How does a protein grip a surface that mixes greasy side chains, small polar groups and the backbone of a strand? It has to cover the nonpolar parts while leaving any buried polar group with a partner. That is the problem posed by this site on a thioesterase domain-containing protein from Actinomycetes, and our binder is a nanobody. Every structure and binding effect here is inferred by computation rather than observed.

The target sequence is: MTQNIMDAARINLVSVSPTEASATMPVEGNTQPFGVLHGGATALLLETVGSYAAHAHAQLSGCVAVGTELSVSHLRSVRKGTVHAFAQAQHTGKSSAVYVITVRDDTERIIATGRLTCRILEAPAQS

The starting nanobody is: EVQLVESGGGVVQPGGSLRLSCAASGSTSSPFLAAWYRQAPGKQRELVALIFSDGSSRSADSVKGRFTISRVNAKDTVYLQMNSLRPEDTALYYCYMEFLGGTYGPEYWGQGTLVTVSS

In silico complex, binder last:
Amino acid sequence: MTQNIMDAARINLVSVSPTEASATMPVEGNTQPFGVLHGGATALLLETVGSYAAHAHAQLSGCVAVGTELSVSHLRSVRKGTVHAFAQAQHTGKSSAVYVITVRDDTERIIATGRLTCRILEAPAQS
Amino acid sequence: EVQLVESGGGVVQPGGSLRLSCAASGSTSSPFLAAWYRQAPGKQRELVALIFSDGSSRSADSVKGRFTISRVNAKDTVYLQMNSLRPEDTALYYCYMEFLGGTYGPEYWGQGTLVTVSS
């Protein structure tokens, strides 16, 4: 049974660290009605990979990360294969973090680029 | 099935040092996050230190400057170097590892290794 939207999209996390993260997602099953990878699925991939990096960064100070803005520019369509997202930290601060994400197809052409901005917040108190 | 085995616990005098080891067996990948937790009698389990696959790490304030977590990715082994030990460090120390897997990564706990600091 699918637990979350990343399972439904079959996003596979490949690496996660505070400064970099990477993930893959198949095109099949994530297309819009005309057979092209849905731009919203690509945005989900960017948000996901950036959020995992941000959370890892937040864990270094016992905090949590909350996404506050995602921007995506879709540069090329893709109809088959796998897309590969790579997030790299642009800023990892005490109260905010910013990641730039590129998404490439199997031939390493850039199909999308974006940025995830996060706030770093104190974790809820445990009771 | 992944199993975590801790070792290196024992009895030591205040001011002494110990090195804990945790090895993962049965895994096909390295953990993206590894950590040590401890639980003293009558207290809740608390984080001691954590480390990511890139070597970035955090230690709890109570052990900062005295304990250092490290890892050897090729061997799926995590260490906790404990220096300047104090009686309040007496606890059962647990290894914890979290792996990447699909969208819900599995996490594992060791059975614990006892550290006793007695004067």
């Amino acid at each position: 049974m699918t637990q979350n939207i990343m399972d439904a999209a079959r996003i596979n996390l490949v690496s996660v660290s505070p400064t970099e993260a990477s993930a893959t997602m198949p095109v099949e099953g994530n297309t819009q009605p005309f057979g092209v990878l849905h731009g919203g699925a690509t945005a989900l991939l960017l948000e996901t990979v950036g959020s995992y990096a941000a959370h890892a960064h937040a864990q270094l100070s016992g905090c949590v990360a909350v996404g506050t803005e995602l921007s995506v520019s879709h540069l090329r369509s893709v109809r088959k294969g796998t897309v590969h997202a790579f997030a790299q930290a642009q800023h990892t601060g005490k109260s905010s973090a910013v990641y730039v994400i590129t998404v490439r197809d199997d031939t390493e052409r850039i199909i999308a680029t974006g940025r995830l901005t996060c706030r770093i917040l104190e974790a809820p108190a445990q009771s | 099935e992944v199993q975590l085995v801790e070792s290196g616990g024992g009895v030591v005098q205040p001011g002494g040092s110990l090195r804990l080891s945790c090895a993962a067996s049965g895994s096909t990948s390295s953990p993206f996050l590894a950590a040590w937790y401890r639980q003293a009698p009558g207290k809740q389990r608390e984080l001691v230190a954590l480390i990511f696959s890139d070597g970035s790490s955090r230690s709890a304030d109570s052990v900062k400057g005295r304990f250092t977590i490290s890892r050897v990715n090729a061997k799926d082994t995590v260490y906790l170097q404990m220096n300047s030990l104090r009686p309040e460090d007496t606890a059962l120390y647990y290894c914890y590892m979290e792996f990447l897997g699909g969208t819900y990564g599995p996490e594992y706990w060791g059975q614990g290794t006892l550290v006793t600091v007695s004067s």

Numbering runs sequentially along each chain, without an antibody scheme. At the outset, the binder's CDR1 places Phe32 on target Val16. CDR2 covers target Ser17, Pro18 and a helix spanning Ala56 to Ser61, while CDR3 reaches target Asp7 and the strand around Leu13. Each variant is compared with the parent sequence, meaning the best design so far.

## Variant 1: positions 58 and 105

R58K with G105L is a probable impairment, and a large one. In CDR2, Lys58 keeps the arginine's packing on target Leu60 and Ser61. In CDR3, Leu105 reaches target Leu13 and Tyr52, where glycine had no steady contact. Binder Ser56 loses target Leu60, but that hardly explains so large a drop.

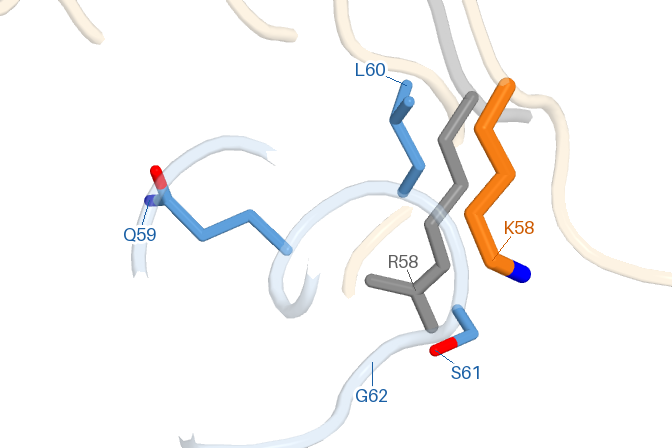
R58K beside target Gln59 to Gly62, with the old side chain gray, the new one orange and target residues blue. Only one of the repeated predictions is pictured each time, with dashes for its possible hydrogen bonds; only those that persist from model to model count as bonds in the text.

## Variant 2: positions 52 and 100

For F52W with L100Y, the predicted change in binding is a steep decrease. The parent's Phe52 lies against target Pro18, Ala56, Gln59 and Leu60, and its Leu100 against Leu13, Ser15 and Val16. The variant finds no reliable placement, so crowding by either larger ring is only a guess.

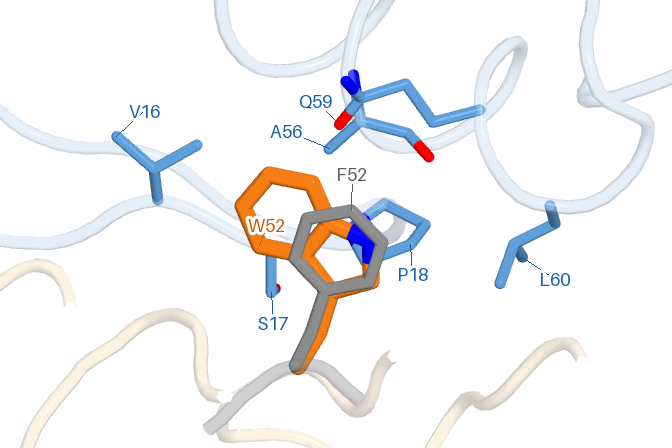
F52W among target Pro18, Ala56, Gln59 and Leu60.

## Variant 3: positions 56, 103 and 104

Against the parent sequence, S56F, T103H and Y104N together are expected to bind far worse. Binder Ser56 rests on target Pro18 and Leu60, Thr103 hydrogen-bonds to target Asp7, and Tyr104 has no steady partner. The variant's position is uncertain, but rings may fit poorly where those small hydroxyl-bearing residues sit.

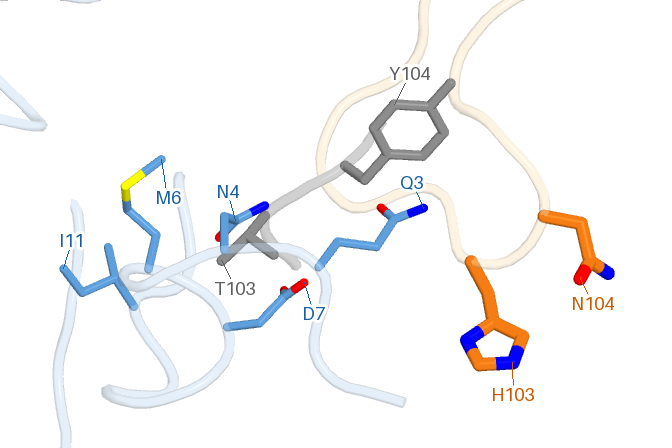
T103H and Y104N near target Met6, Asp7 and Ile11, with the variant laid onto the earlier design's pose.

## Variant 4: positions 52, 56 and 104

With F52Y, S56I and Y104E, predicted affinity is severely compromised, again without a trustworthy pose. Tyrosine could push a hydroxyl into a largely nonpolar contact, isoleucine could crowd target Pro18, and glutamate could repel target Asp7. We cannot separate these possibilities.

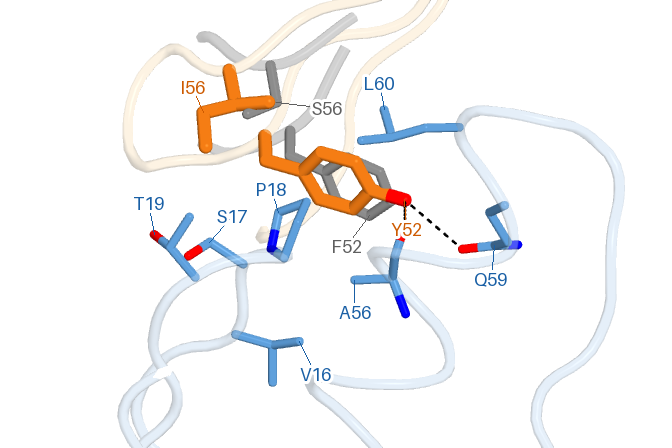
F52Y and S56I near target Pro18, Ala56 and Leu60.

## Variant 5: positions 100 and 104

L100P with Y104R sends predicted affinity up. Pro100 trades the leucine's contacts for target Val14, while Arg104, like the tyrosine, has no steady partner. Look at the backbone: binder Gly101 now hydrogen-bonds to the main chain of target Leu13, and Thr103 gains a backbone hydrogen bond to target Tyr52. Proline may help shape the loop, though it is not tested alone. Both changes enter the parent sequence.

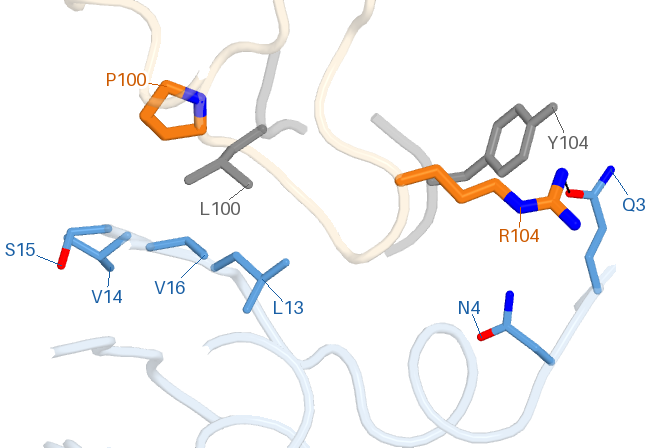
L100P and Y104R with target Asn4 and Leu13 to Val16.

## Variant 6: positions 58 and 101

Modeling suggests that with R58K and G101F the binder loses much of its affinity. In this parent, Arg58 hydrogen-bonds to the backbone of target Gln59 and touches Leu60, Ser61 and Gly62; lysine keeps only Leu60. Phe101 gives up the glycine's bond to target Leu13. Either loss could outweigh a new hydrogen bond from binder Asp54 to target Thr19.

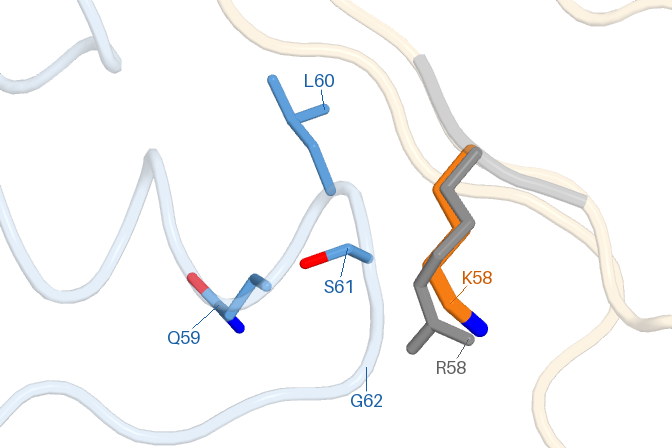
R58K alongside target Gln59, Leu60, Ser61 and Gly62.

## Variant 7: positions 103 and 105

T103S with G105L is probably a wash. Ser103 keeps target Met6 and the hydrogen bond to Asp7, but lets go of Ile11 and Tyr52. Leu105 adds nonpolar contact with target Leu13. Gains and losses plausibly cancel, and the parent sequence stays.

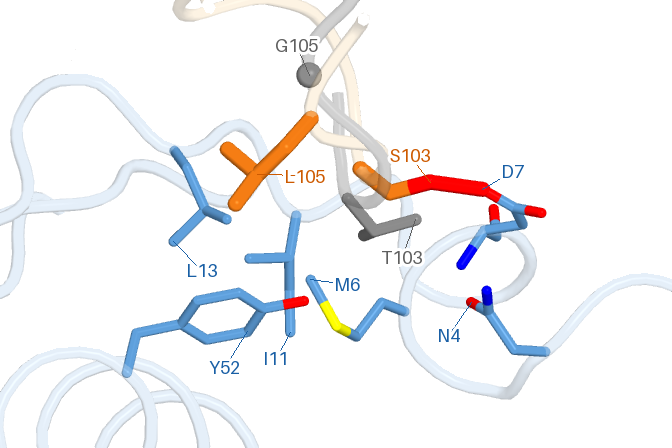
T103S and G105L near target Met6, Asp7, Leu13 and Tyr52.

## Variant 8: positions 53 and 56

S53N with S56T brings a sharp decrease in computed binding. Asn53, like the serine, only grazes the target strand, and Thr56 shifts from target Leu60 to Pro18. Binder Arg58 loses target Gly62, and Thr103 exchanges packing on Ile11 for Asp7. These modest shifts leave the size of the drop unexplained.

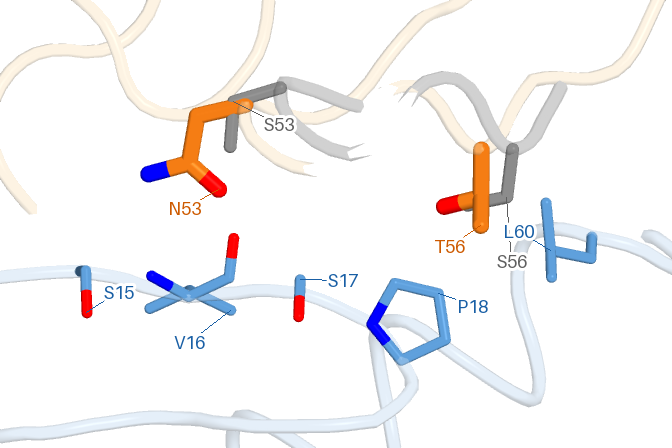
S53N and S56T near target Val16, Pro18 and Leu60.

## Variant 9: positions 103 and 104

Compared with its parent, T103I with R104L is predicted to bind much worse. Ile103 still touches target Met6 and Asp7, but has no hydroxyl to bond with the carboxylate. Leu104 removes a positive charge and merely brushes Asp7. That acidic residue probably prefers polar company.

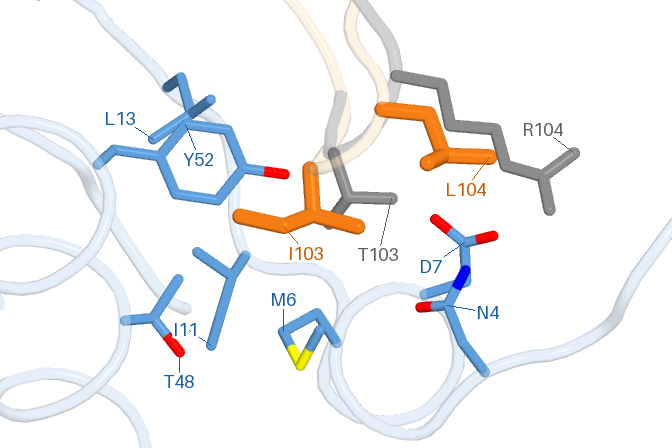
T103I and R104L around target Met6, Asp7 and Tyr52.

## Variant 10: positions 56, 58 and 103

S56T, R58K and T103S leave modelled affinity badly compromised. These chemically conservative changes affect both the CDR2 contacts around target Leu60 and the CDR3 contact with Asp7. No dependable pose emerges, so we cannot see what fails.

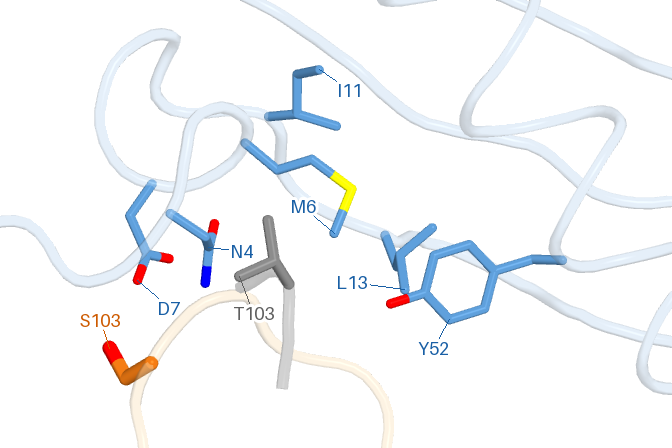
T103S near target Met6, Asp7 and Ile11, with the variant laid onto the earlier design's pose.

## Variant 11: positions 54 and 102

D54W with G102N sends predicted affinity far down. The parent's Asp54 sits on target Ser17, and the backbone of its Gly102 hydrogen-bonds to target Asn12 and Leu13. The variant cannot be placed with confidence; added bulk at either spot may obstruct a close approach.

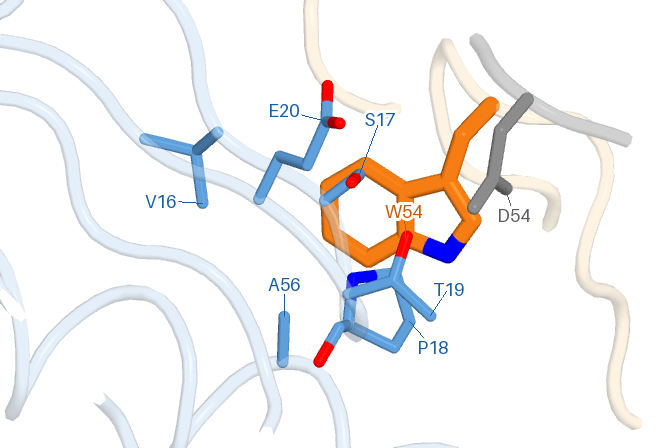
D54W near target Ser17, Pro18 and Thr19, with the variant laid onto the earlier design's pose.

## Variant 12: positions 56 and 58

Modeling suggests that S56T with R58K costs the binder a great deal of affinity, and again the pose is unresolved. Both residues contact target Leu60 in the parent. This is variant 10 without T103S, so the CDR2 pair suffices for the predicted loss in this background.

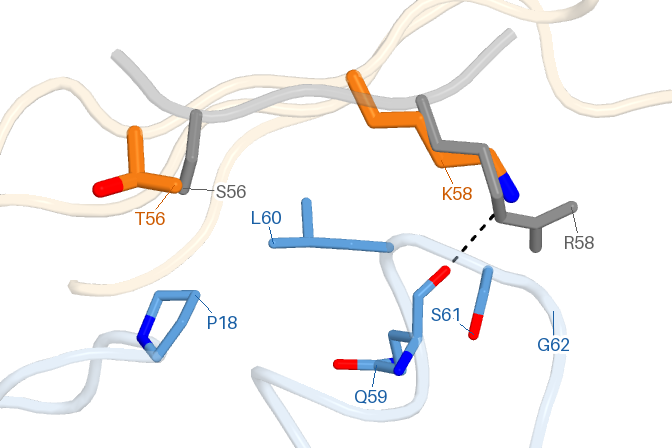
S56T and R58K near target Pro18, Gln59 and Leu60.

## Variant 13: positions 32, 103 and 105

F32S, T103S and G105L make a probable improvement. Ser32 still touches target Val16, and Leu105 now spans Leu13, Val16 and Tyr52. Ser103 keeps the hydrogen bonds to target Asp7 and Tyr52 and adds backbone pairing with Ile11. Binder Asp54 gains hydrogen bonds to target Thr19.

Only F32S separates this from variant 7, so it tips the balance in this combination, perhaps by making room for Leu105 at Val16. All three changes carry forward.

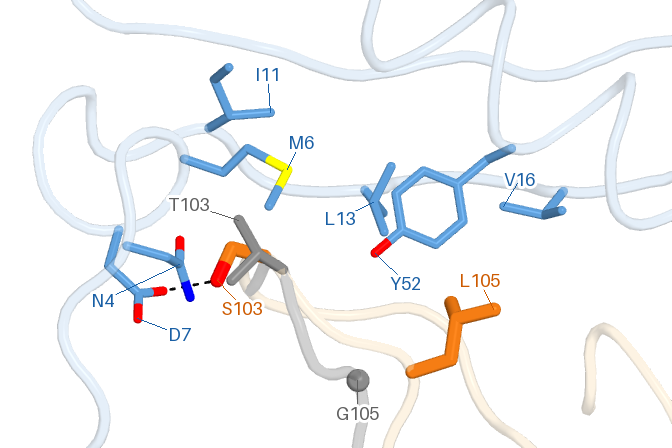
T103S and G105L with target Asp7, Ile11, Leu13, Val16 and Tyr52.

## Variant 14: positions 56, 58 and 101

For S56T, R58K and G101R, the predicted change in binding is essentially none. Thr56 adds target Pro18 to its contact with Leu60. Lys58 loses target Ser61 but hydrogen-bonds to the backbone of Leu60, and Arg101 gives up the backbone bond to target Leu13. So the cost of the CDR2 pair seems to depend on the surrounding sequence. We keep the parent.

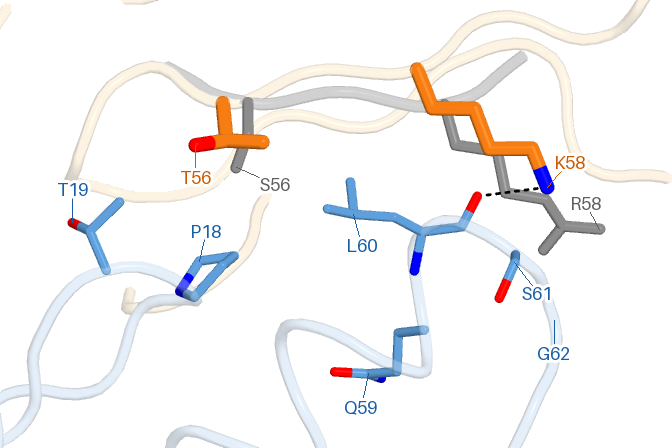
S56T and R58K with target Pro18, Leu60 and Ser61.

## Variant 15: positions 57 and 101

Against the parent sequence, S57E with G101F is expected to bind better. Glu57, like the serine, scarcely reaches target Leu60, and Phe101 loses the bond to target Leu13 without finding a steady partner. Binder Pro100 gains packing on Leu13 and Asp54 on Thr19, while other contacts disappear, including that of Gly102 with target Asn12. The contacts offer no clear explanation. Both changes are kept.

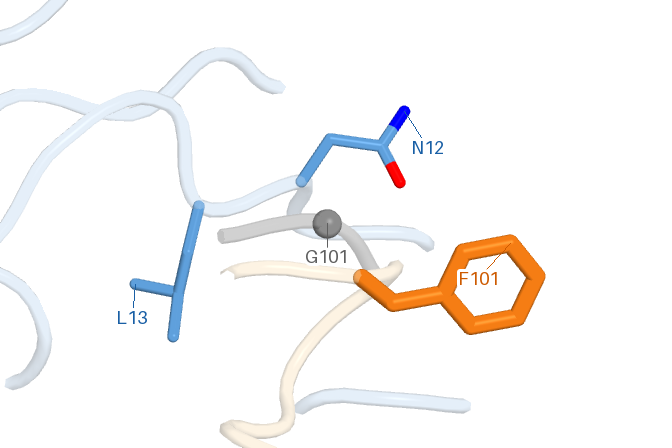
G101F beside target Asn12 and Leu13.

## Variant 16: positions 54 and 102

With D54Q and G102S, predicted affinity is compromised. Gln54 touches target Ser17 and Pro18 but loses the aspartate's hydrogen bonds to Thr19. Ser102 preserves the backbone pairing with target Leu13 and adds a bond to Asn12. That points to position 54 as the likelier cause, with the short carboxylate better suited to Thr19.

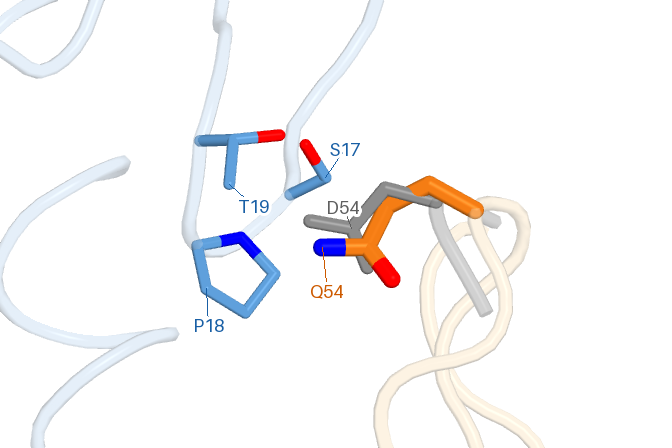
D54Q beside target Ser17, Pro18 and Thr19.

## Variant 17: positions 102 and 105

G102V with L105I takes predicted affinity sharply down. Val102 touches target Asn12 but loses the backbone pairing with Leu13. Ile105 keeps target Leu13 and Tyr52 but misses Val16, and binder Ser103 loses its bond to Tyr52. Both new side chains branch close to the backbone, which may distort the loop.

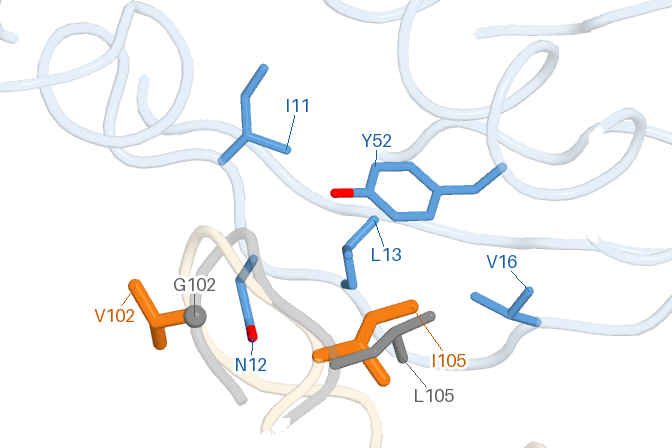
G102V and L105I near target Asn12, Leu13, Val16 and Tyr52.

## What this target wants

The best design overall is variant 15, which carries F32S, S57E, L100P, G101F, T103S, Y104R and G105L. It is predicted to bind far better than the starting nanobody, with a confidently modelled interface.

Its sequence is: EVQLVESGGGVVQPGGSLRLSCAASGSTSSPSLAAWYRQAPGKQRELVALIFSDGSERSADSVKGRFTISRVNAKDTVYLQMNSLRPEDTALYYCYMEFPFGSRLPEYWGQGTLVTVSS

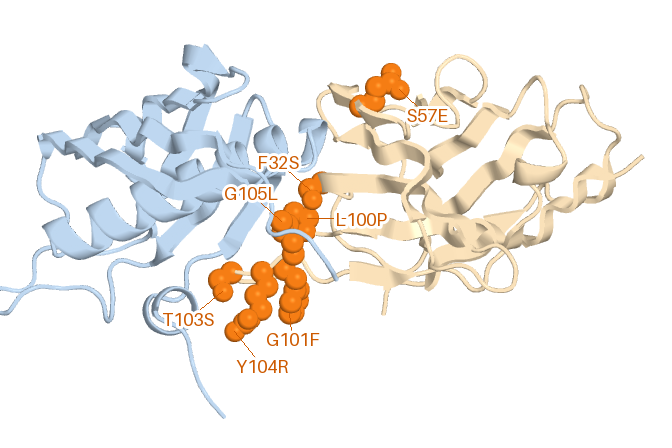
The final complex, with the target pale blue, the binder pale orange and side chains that differ from the start as orange spheres.

The predictions favor a CDR3 that lies close along the target strand. Binder Pro100 covers target Leu13 and Val14, while the backbones of Gly102 and Ser103 pair with Leu13 and Ile11. A small hydroxyl-bearing side chain at 103 serves target Asp7, which also forms a salt bridge with Arg104 in the final model. Leucine at 105 covers target Leu13, Val16 and Tyr52, with a small residue at 32 as its favored companion.

In CDR2, they favor Phe52 between target Pro18 and the helix, Asp54 bonded to Thr19, and a small Ser56 against Pro18 and Leu60. Arginine is the safer choice at 58, reaching target Leu60 and the backbone of Gln59, although lysine is tolerated in one combination.

The predictions discourage larger rings at 52, bulk at 54, 56 or 102, a nonpolar side chain at 103, and isoleucine at 105. Each warning comes from changes made in combination, so treat it as a lead to test one residue at a time.